The target is Activator of Hsp90 ATPase homologue 1/2-like C-terminal domain-containing protein.

Target sequence: MHVLDRIERKVLLNASRKKVWEALTDAEQFGSWFGIALKGKTFVAGQTLEAPITYPGYEHVIWKAKIERILPQTLFSFWWHPFAVEKGVDYDQETPTLVEFTIEDRAPGILLRVVESGFDAVPQARRQKAFKMNSRGWDEQMGNIETYLNQARQA

Starting minibinder: MDELEEVLRIIASMSDEEFDEFEKAYDEILKKNGIDPAKAGIGPFAILKYAKQLPELKEYLDKLKAKK

Computed backbone of the complex, before any changes:
Amino acid sequence: MHVLDRIERKVLLNASRKKVWEALTDAEQFGSWFGIALKGKTFVAGQTLEAPITYPGYEHVIWKAKIERILPQTLFSFWWHPFAVEKGVDYDQETPTLVEFTIEDRAPGILLRVVESGFDAVPQARRQKAFKMNSRGWDEQMGNIETYLNQARQA
Amino acid sequence: MDELEEVLRIIASMSDEEFDEFEKAYDEILKKNGIDPAKAGIGPFAILKYAKQLPELKEYLDKLKAKK
């Protein structure tokens, strides 16, 4: 298929490796910057998790992800369905995309990378829009985690 | 009427080429209003958010809706 199978974004974070890792893998922290109501939840590899988004008035929209890997302070990944917001549609019949976060030391901070891959398996009617929306969505979310970590550092 | 469902219907009505045209217009409307497109999303919630703030974007969406 085309070169549009994969999104990659990076941000250099002014935080310790431990703080970056916690922002990714402590579910309540992840939800705080990603926009999901994850208080009281725990990420467990191999398990599926559902929670409402936190956009006011649209809490009926559910984030659903299957946690793939949690490799301490190195890699956090999950499967989900991009652009999967239409009420009444069962997206479980579709092949999910994989979201992978990695962190590495990059002086003077921590380089966070996100890769979402597998868009070639998204149904063609939604594929290009899902790719474009998620591409810009990851630009936005890299800014959100940076802001979250900057605010937490100063508190 | 669910405003998110209306946005989703408009998005679904566009071909990929029409969505590319929409994206260009959307980014130009954002720029005119001091919003950096590089930091703004274009998902259904972003579109909904900015359509409430920016009459030119609302008009664009209304024209797309009327074509159907």

All structures and changes in binding described here are computed, not measured.

Does changing the binder's Leu8 to Lys, Asp27 to Glu and Ile42 to Val favour or disfavour binding?

It strongly disfavours predicted binding, and no reliable complex emerges. In the starting design, which remains the incumbent, Leu8 in helix 1 rests against the target's Phe83 and Val85, Asp27 pairs with target Arg136, and loop residue Ile42 meets target Met133 and Arg136. A charge on the greasy Phe83 patch is a plausible cause, though the mutations cannot be separated.

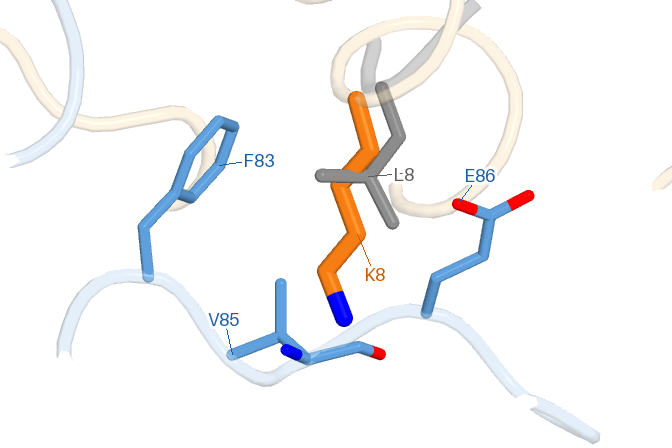
Leu8 to Lys, overlaid on the earlier pose, with the old side chain gray, the new one orange and target Phe83, Val85 and Glu86 blue. The close-ups each come from a single predicted structure, whose polar contacts are dashed; only those that persist from model to model count as bonds in the text.

Are Ile11 to Trp and Gly41 to Arg tolerated without loss of affinity?

No, predicted affinity falls sharply, and the binder's placement becomes uncertain. Ile11 in helix 1 normally nestles among the target's Phe83, Lys129 and Met133, while loop residue Gly41 grazes target Arg136 and Glu140. Tryptophan may be too bulky, or the loop may need glycine's flexibility.

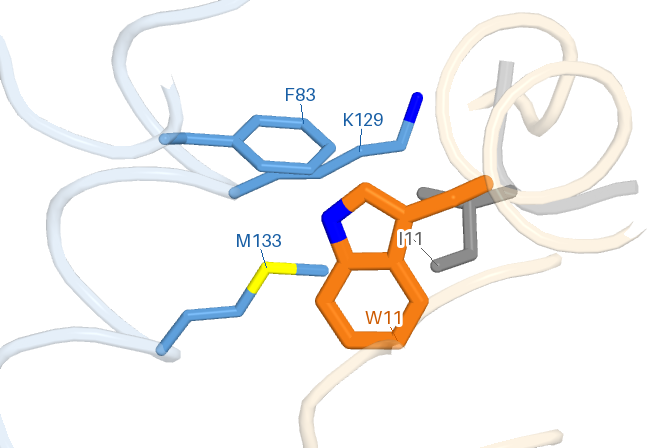
Ile11 to Trp, overlaid on the earlier pose, beside target Phe83, Lys129 and Met133.

Does Leu4 to Ala with Phe19 to Tyr bring a gain of affinity?

No, it greatly reduces predicted affinity. Ala4 in helix 1 still reaches the target's Tyr58, but the binder shifts. In helix 2, Tyr19 keeps phenylalanine's contacts with target Lys132 and Met133 while losing Lys129, and binder Leu8 leaves target Phe83. The added hydroxyl may fit poorly, or alanine may be too small an anchor.

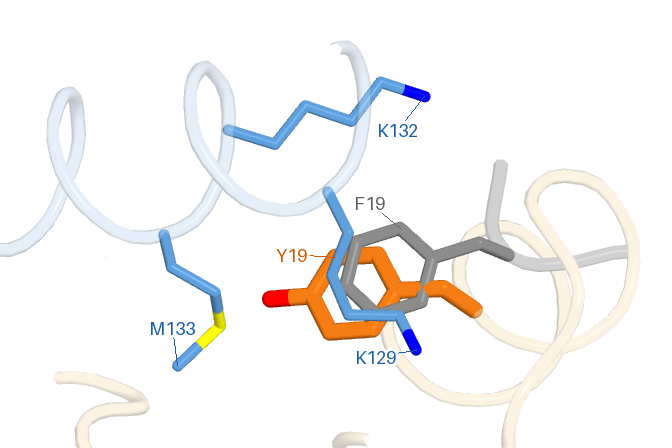
Phe19 to Tyr among target Lys129, Lys132 and Met133.

Hypothetically, would Asp20 to Pro and Phe45 to Ile make binding worse or better?

Much worse, by prediction. Asp20's salt bridge to the target's Lys132 disappears, and proline may distort helix 2. In helix 3, Phe45 touches target Ile53, Tyr55, Tyr58 and Val61, whereas isoleucine reaches only Ile53 and Tyr55. Either loss could matter.

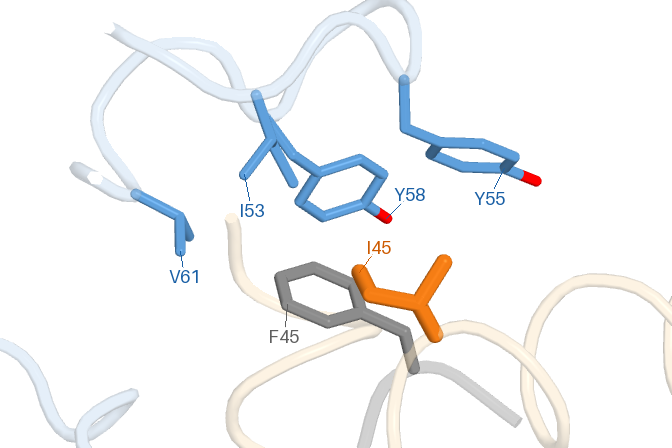
Phe45 to Ile facing target Ile53, Tyr55, Tyr58 and Val61.

If a mutant with Phe19 to Trp and Asp20 to Glu were built, would it beat the incumbent?

Probably not; it is predicted to fall far short. Glu20 preserves the salt bridge to the target's Lys132, but Trp19 loses target Lys129, and binder Leu8 parts from target Phe83. With the charge pair intact, the larger ring is the likelier problem.

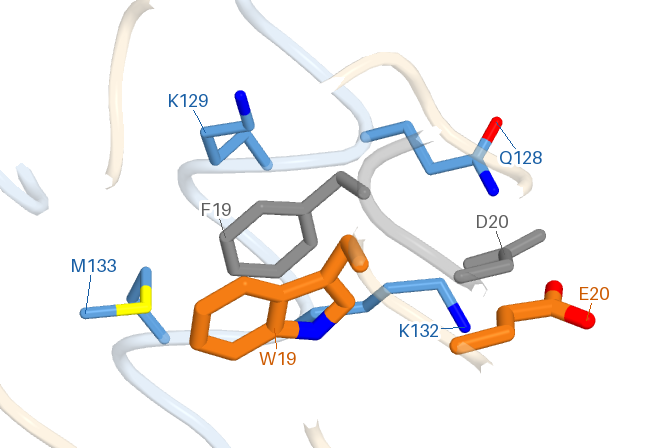
Phe19 to Trp and Asp20 to Glu near target Gln128, Lys129, Lys132 and Met133.

Do Asp20 to Gln and Ile42 to Trp favour or disfavour binding?

They heavily disfavour it in the model, which finds no dependable arrangement. Neutral glutamine cannot form Asp20's salt bridge with the target's Lys132, and tryptophan may overfill Ile42's space against target Met133 and Arg136.

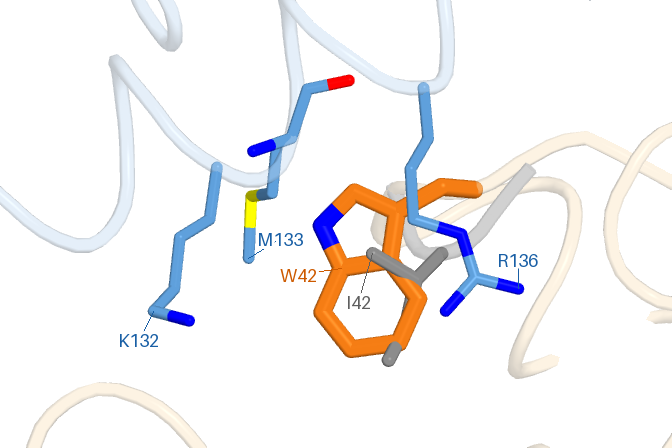
Ile42 to Trp, overlaid on the earlier pose, with target Lys132, Met133 and Arg136.

Can the binder take Leu4 to Tyr and Phe45 to Glu without losing affinity?

No, the predicted loss is large, and the new contacts are uncertain. Both original residues lie against the target's Tyr58. Tyrosine could plausibly do the same, but glutamate brings a charge to Phe45's hydrophobic patch, where shedding water would probably be costly.

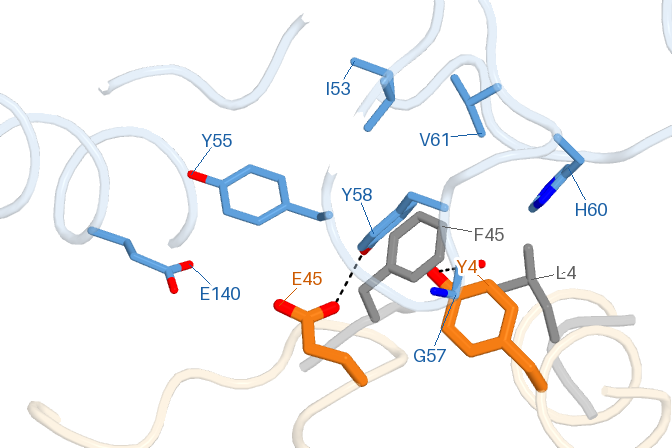
Phe45 to Glu and Leu4 to Tyr, with target residues including Ile53, Tyr55, Tyr58 and Val61.

Do Phe19 to Asp, Glu23 to Pro and Lys39 to Arg raise affinity?

No, computed affinity drops steeply, with no trustworthy complex. Helix 2 gives up both its ring against the target's Met133 and the acid that pairs with target Lys132 and Arg136, and proline may also bend it. Loop residue Lys39 only brushes target Glu140, so its replacement probably matters less.

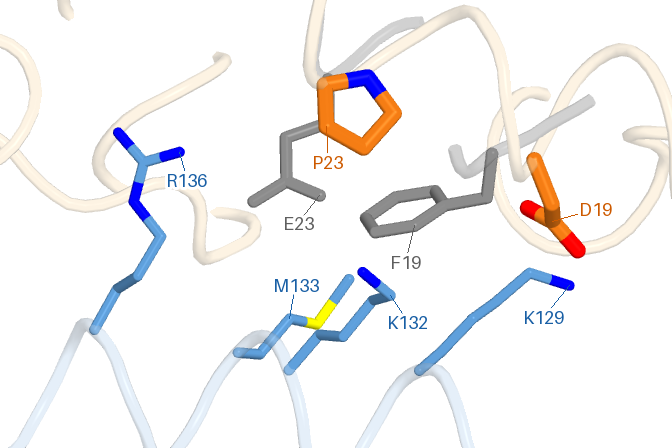
Phe19 to Asp and Glu23 to Pro, overlaid on the earlier pose, with target Lys129, Lys132, Met133 and Arg136.

Would Leu8 to Met and Asp27 to Asn make this a worse binder or a better one?

Far worse, according to the prediction, which cannot settle on a placement. Methionine is hydrophobic like the leucine beside the target's Phe83 and Val85, but longer and more flexible. Asparagine removes the charge that pairs with target Arg136. Either modest change might be responsible.

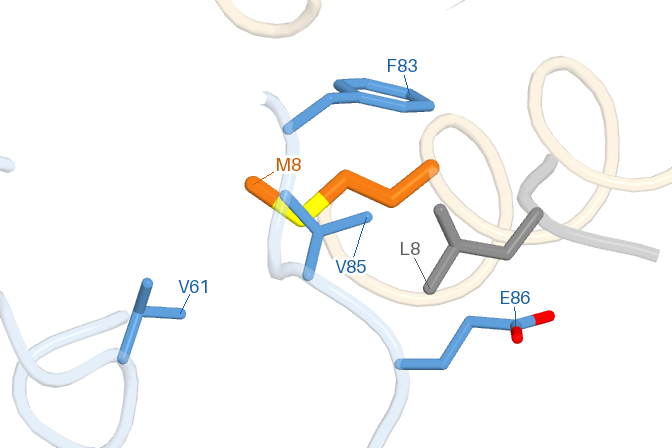
Leu8 to Met near target Val61, Phe83, Val85 and Glu86.

Assuming Asp16 to Asn, Gly41 to Lys and Gly43 to Met were made together, would the mutant outdo the incumbent?

Probably not; its expected binding is far weaker and its position unresolved. Asp16 in helix 2 ordinarily touches the target's Gln128, while both glycines hardly meet the target. Glycine permits tight turns, so replacing these may disturb the loop that presents the binder's Ile42.

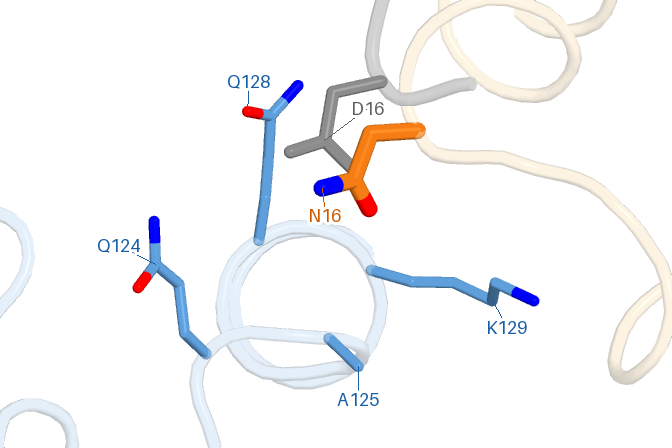
Asp16 to Asn beside target Gln124, Ala125, Gln128 and Lys129.

Is binding favoured or disfavoured by Phe19 to Tyr, Asp20 to Lys and Phe45 to Ser?

It is predicted to be strongly disfavoured, and no convincing complex forms. Lys20 would put a like charge beside the target's Lys132, serine offers little to the hydrophobic patch around target Ile53, and Tyr19 adds a hydroxyl near target Met133. All could contribute.

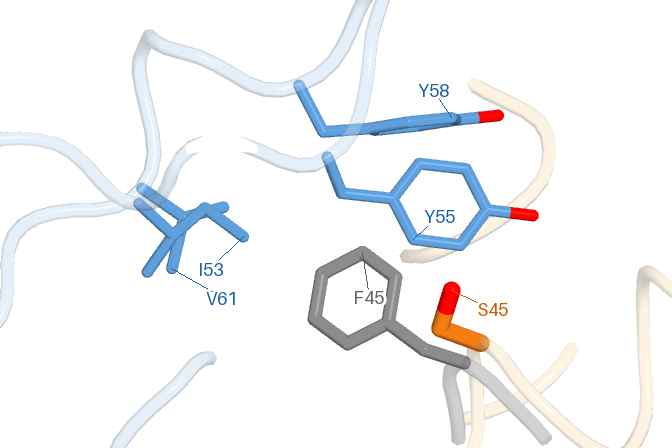
Phe45 to Ser, overlaid on the earlier pose, with target Ile53, Tyr55, Tyr58 and Val61.

Are Leu4 to Tyr and Ile42 to Leu tolerated without loss of affinity?

Yes, and predicted affinity even improves, so both carry forward in a new incumbent. Tyr4 keeps the target's Tyr58 and adds Val61, while Leu42 retains target Met133 and Arg136. Binder Ala12 gains a backbone hydrogen bond to target Lys129, although some contacts lapse, including Leu8's with target Phe83. The broader ring may cover its patch better, but the credit belongs to the pair. Tyr4's presence here also suggests that Glu45 was the trouble earlier.

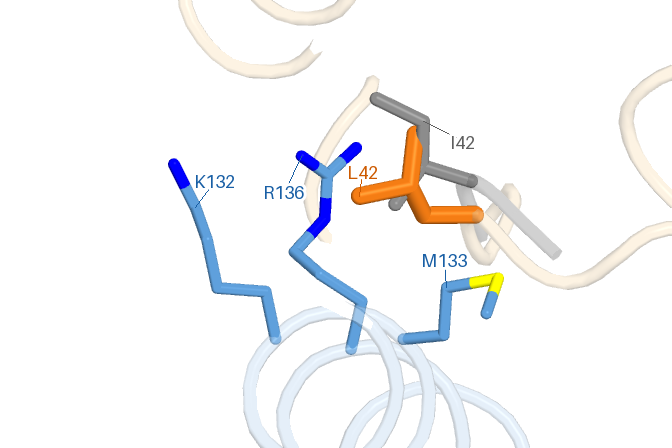
Ile42 to Leu against target Lys132, Met133 and Arg136.

Is Ala38 to Arg with Leu48 to Trp a gain-of-affinity combination?

No, it reduces predicted affinity. In the loop, Ala38 skims the target's Asp139, and arginine finds no lasting partner. Trp48 in helix 3 adds target Tyr55 to the existing Tyr58 contact, but binder Ile11 loses target Met133 and Ala12 loses its hydrogen bond. Extra bulk in one place may loosen the fit elsewhere.

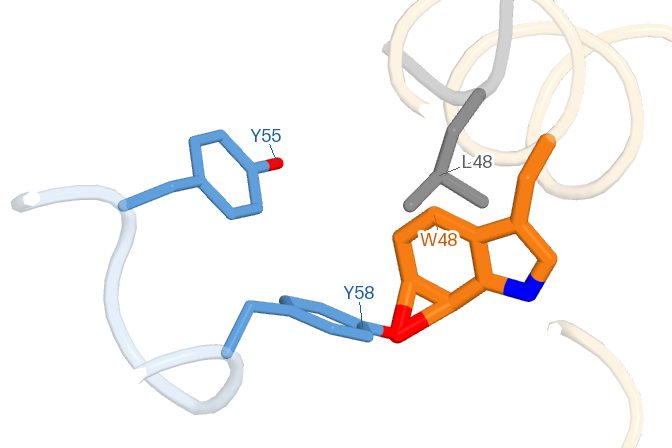
Leu48 to Trp beside target Tyr55 and Tyr58.

Hypothetically, would Gly41 to Gln and Phe45 to Trp worsen binding or improve it?

They worsen it in the model. Gln41 gains a hydrogen bond to the target's Glu140, but Trp45 holds only target Tyr55, giving up Ile53, Tyr58 and Val61. Binder Ile11 and Ala12 also lose their backbone hydrogen bonds to target Lys129. Tryptophan may be too large to settle into this patch.

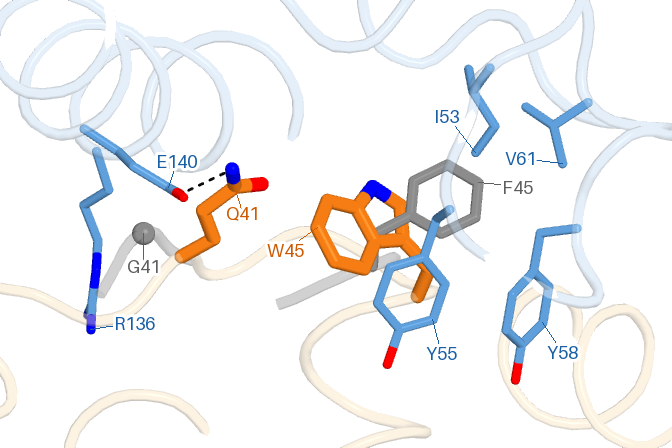
Phe45 to Trp and Gly41 to Gln, with target Ile53, Tyr55, Tyr58, Val61, Arg136 and Glu140.

Would a mutant carrying Asp2 to Asn, Phe45 to Asp and Lys49 to Ile beat the incumbent?

Probably not; predicted binding is far poorer, and the complex is ill defined. In the incumbent, Asp2 near the chain's start hydrogen-bonds to the target's His60, and Lys49 in helix 3 just reaches target Tyr55. As with glutamate, an acid at the hydrophobic position 45 is the leading suspect.

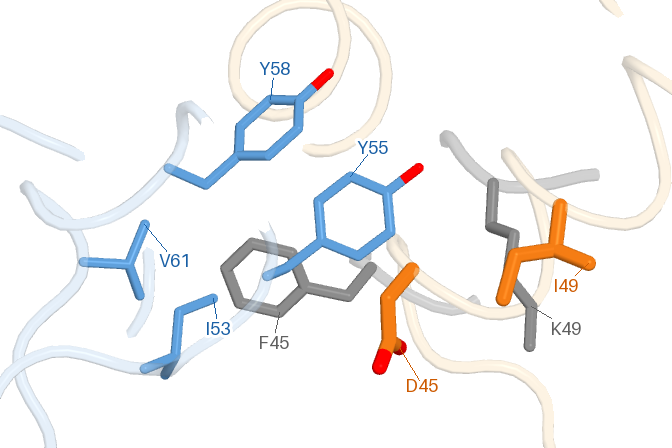
Phe45 to Asp and Lys49 to Ile near target Ile53, Tyr55, Tyr58 and Val61.

Do Leu8 to Val, Phe45 to Val and Leu48 to Ala favour or disfavour binding?

They favour predicted binding, and this mutant becomes the incumbent. Val8 keeps the target's Val85 and adds Glu86. Val45 lets go of target Tyr55 but holds Ile53, Tyr58 and Val61, and Ala48 still touches Tyr58. Binder Tyr4 now also reaches target His60. Smaller nonpolar side chains may let helices 1 and 3 sit more snugly, though no single mutation can be credited.

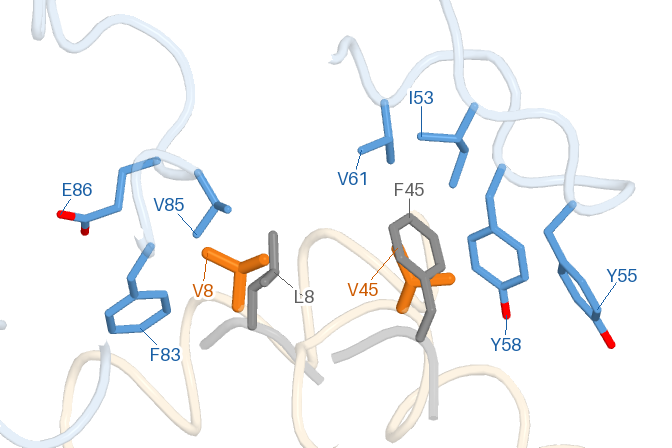
Phe45 to Val and Leu8 to Val, with target residues including Ile53, Tyr58, Val61, Val85 and Glu86.

Are Ile11 to Phe and Ala40 to Ile tolerated without loss of affinity?

Yes, with predicted affinity about unchanged, so the incumbent stays. Phe11 reproduces isoleucine's contacts with the target's Phe83, Met133 and Lys129. Loop position 40, previously without a steady partner, gains a backbone hydrogen bond to target Arg136, while binder Ala12 loses its own to Lys129. The gains and losses may cancel.

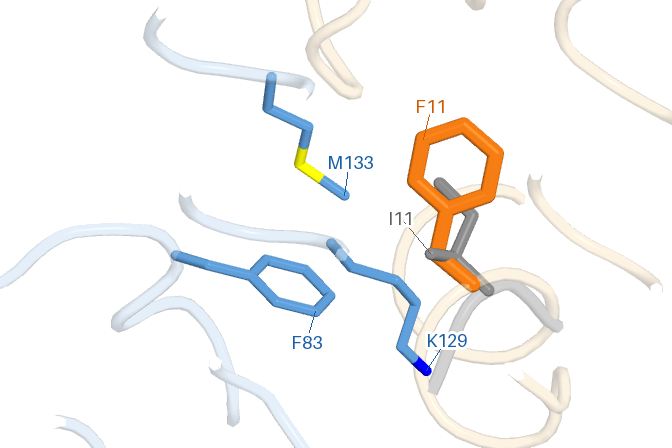
Ile11 to Phe among target Phe83, Lys129 and Met133.

Which design comes out best overall?

It combines Leu4 to Tyr, Leu8 to Val, Ile42 to Leu, Phe45 to Val and Leu48 to Ala. Its interface is modelled with confidence, and its predicted binding is far better than the starting design's.

Final sequence: MDEYEEVVRIIASMSDEEFDEFEKAYDEILKKNGIDPAKAGLGPVAIAKYAKQLPELKEYLDKLKAKK

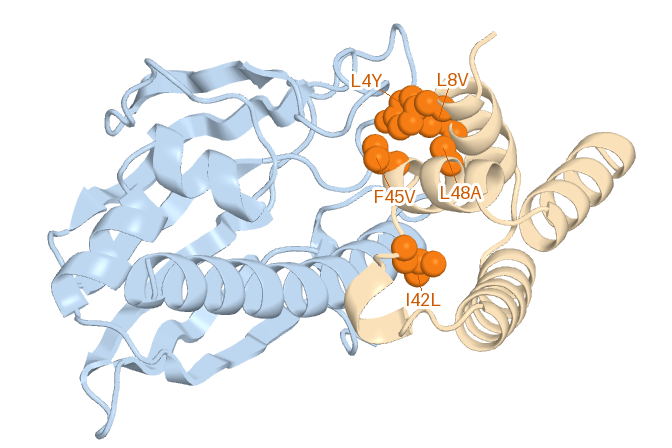
The final complex, with the target pale blue, the binder pale orange and side chains that differ from the start as orange spheres.

What does this target want from a binder?

The predictions favour well-fitted hydrophobic contacts over sheer bulk. The target's patch of Ile53, Tyr58 and Val61 suits an aromatic Tyr4 alongside compact Val45 and Ala48. The target surface around Phe83, Val85 and Met133 suits the binder's Val8, Ile or Phe at 11, Phe19, Leu42 and Pro44. Acids at binder positions 20, 23 and 27 complement target Lys132 and Arg136, while backbone hydrogen bonds secure target Lys129.

The predictions argue against charged or small polar residues at binder position 45, lysine at 8, larger rings at 19, tryptophan at 11, 42, 45 or 48, prolines or lost acids in helix 2, and replacing the loop glycines. Since every mutant carries several mutations, each of these preferences is an inference from combinations.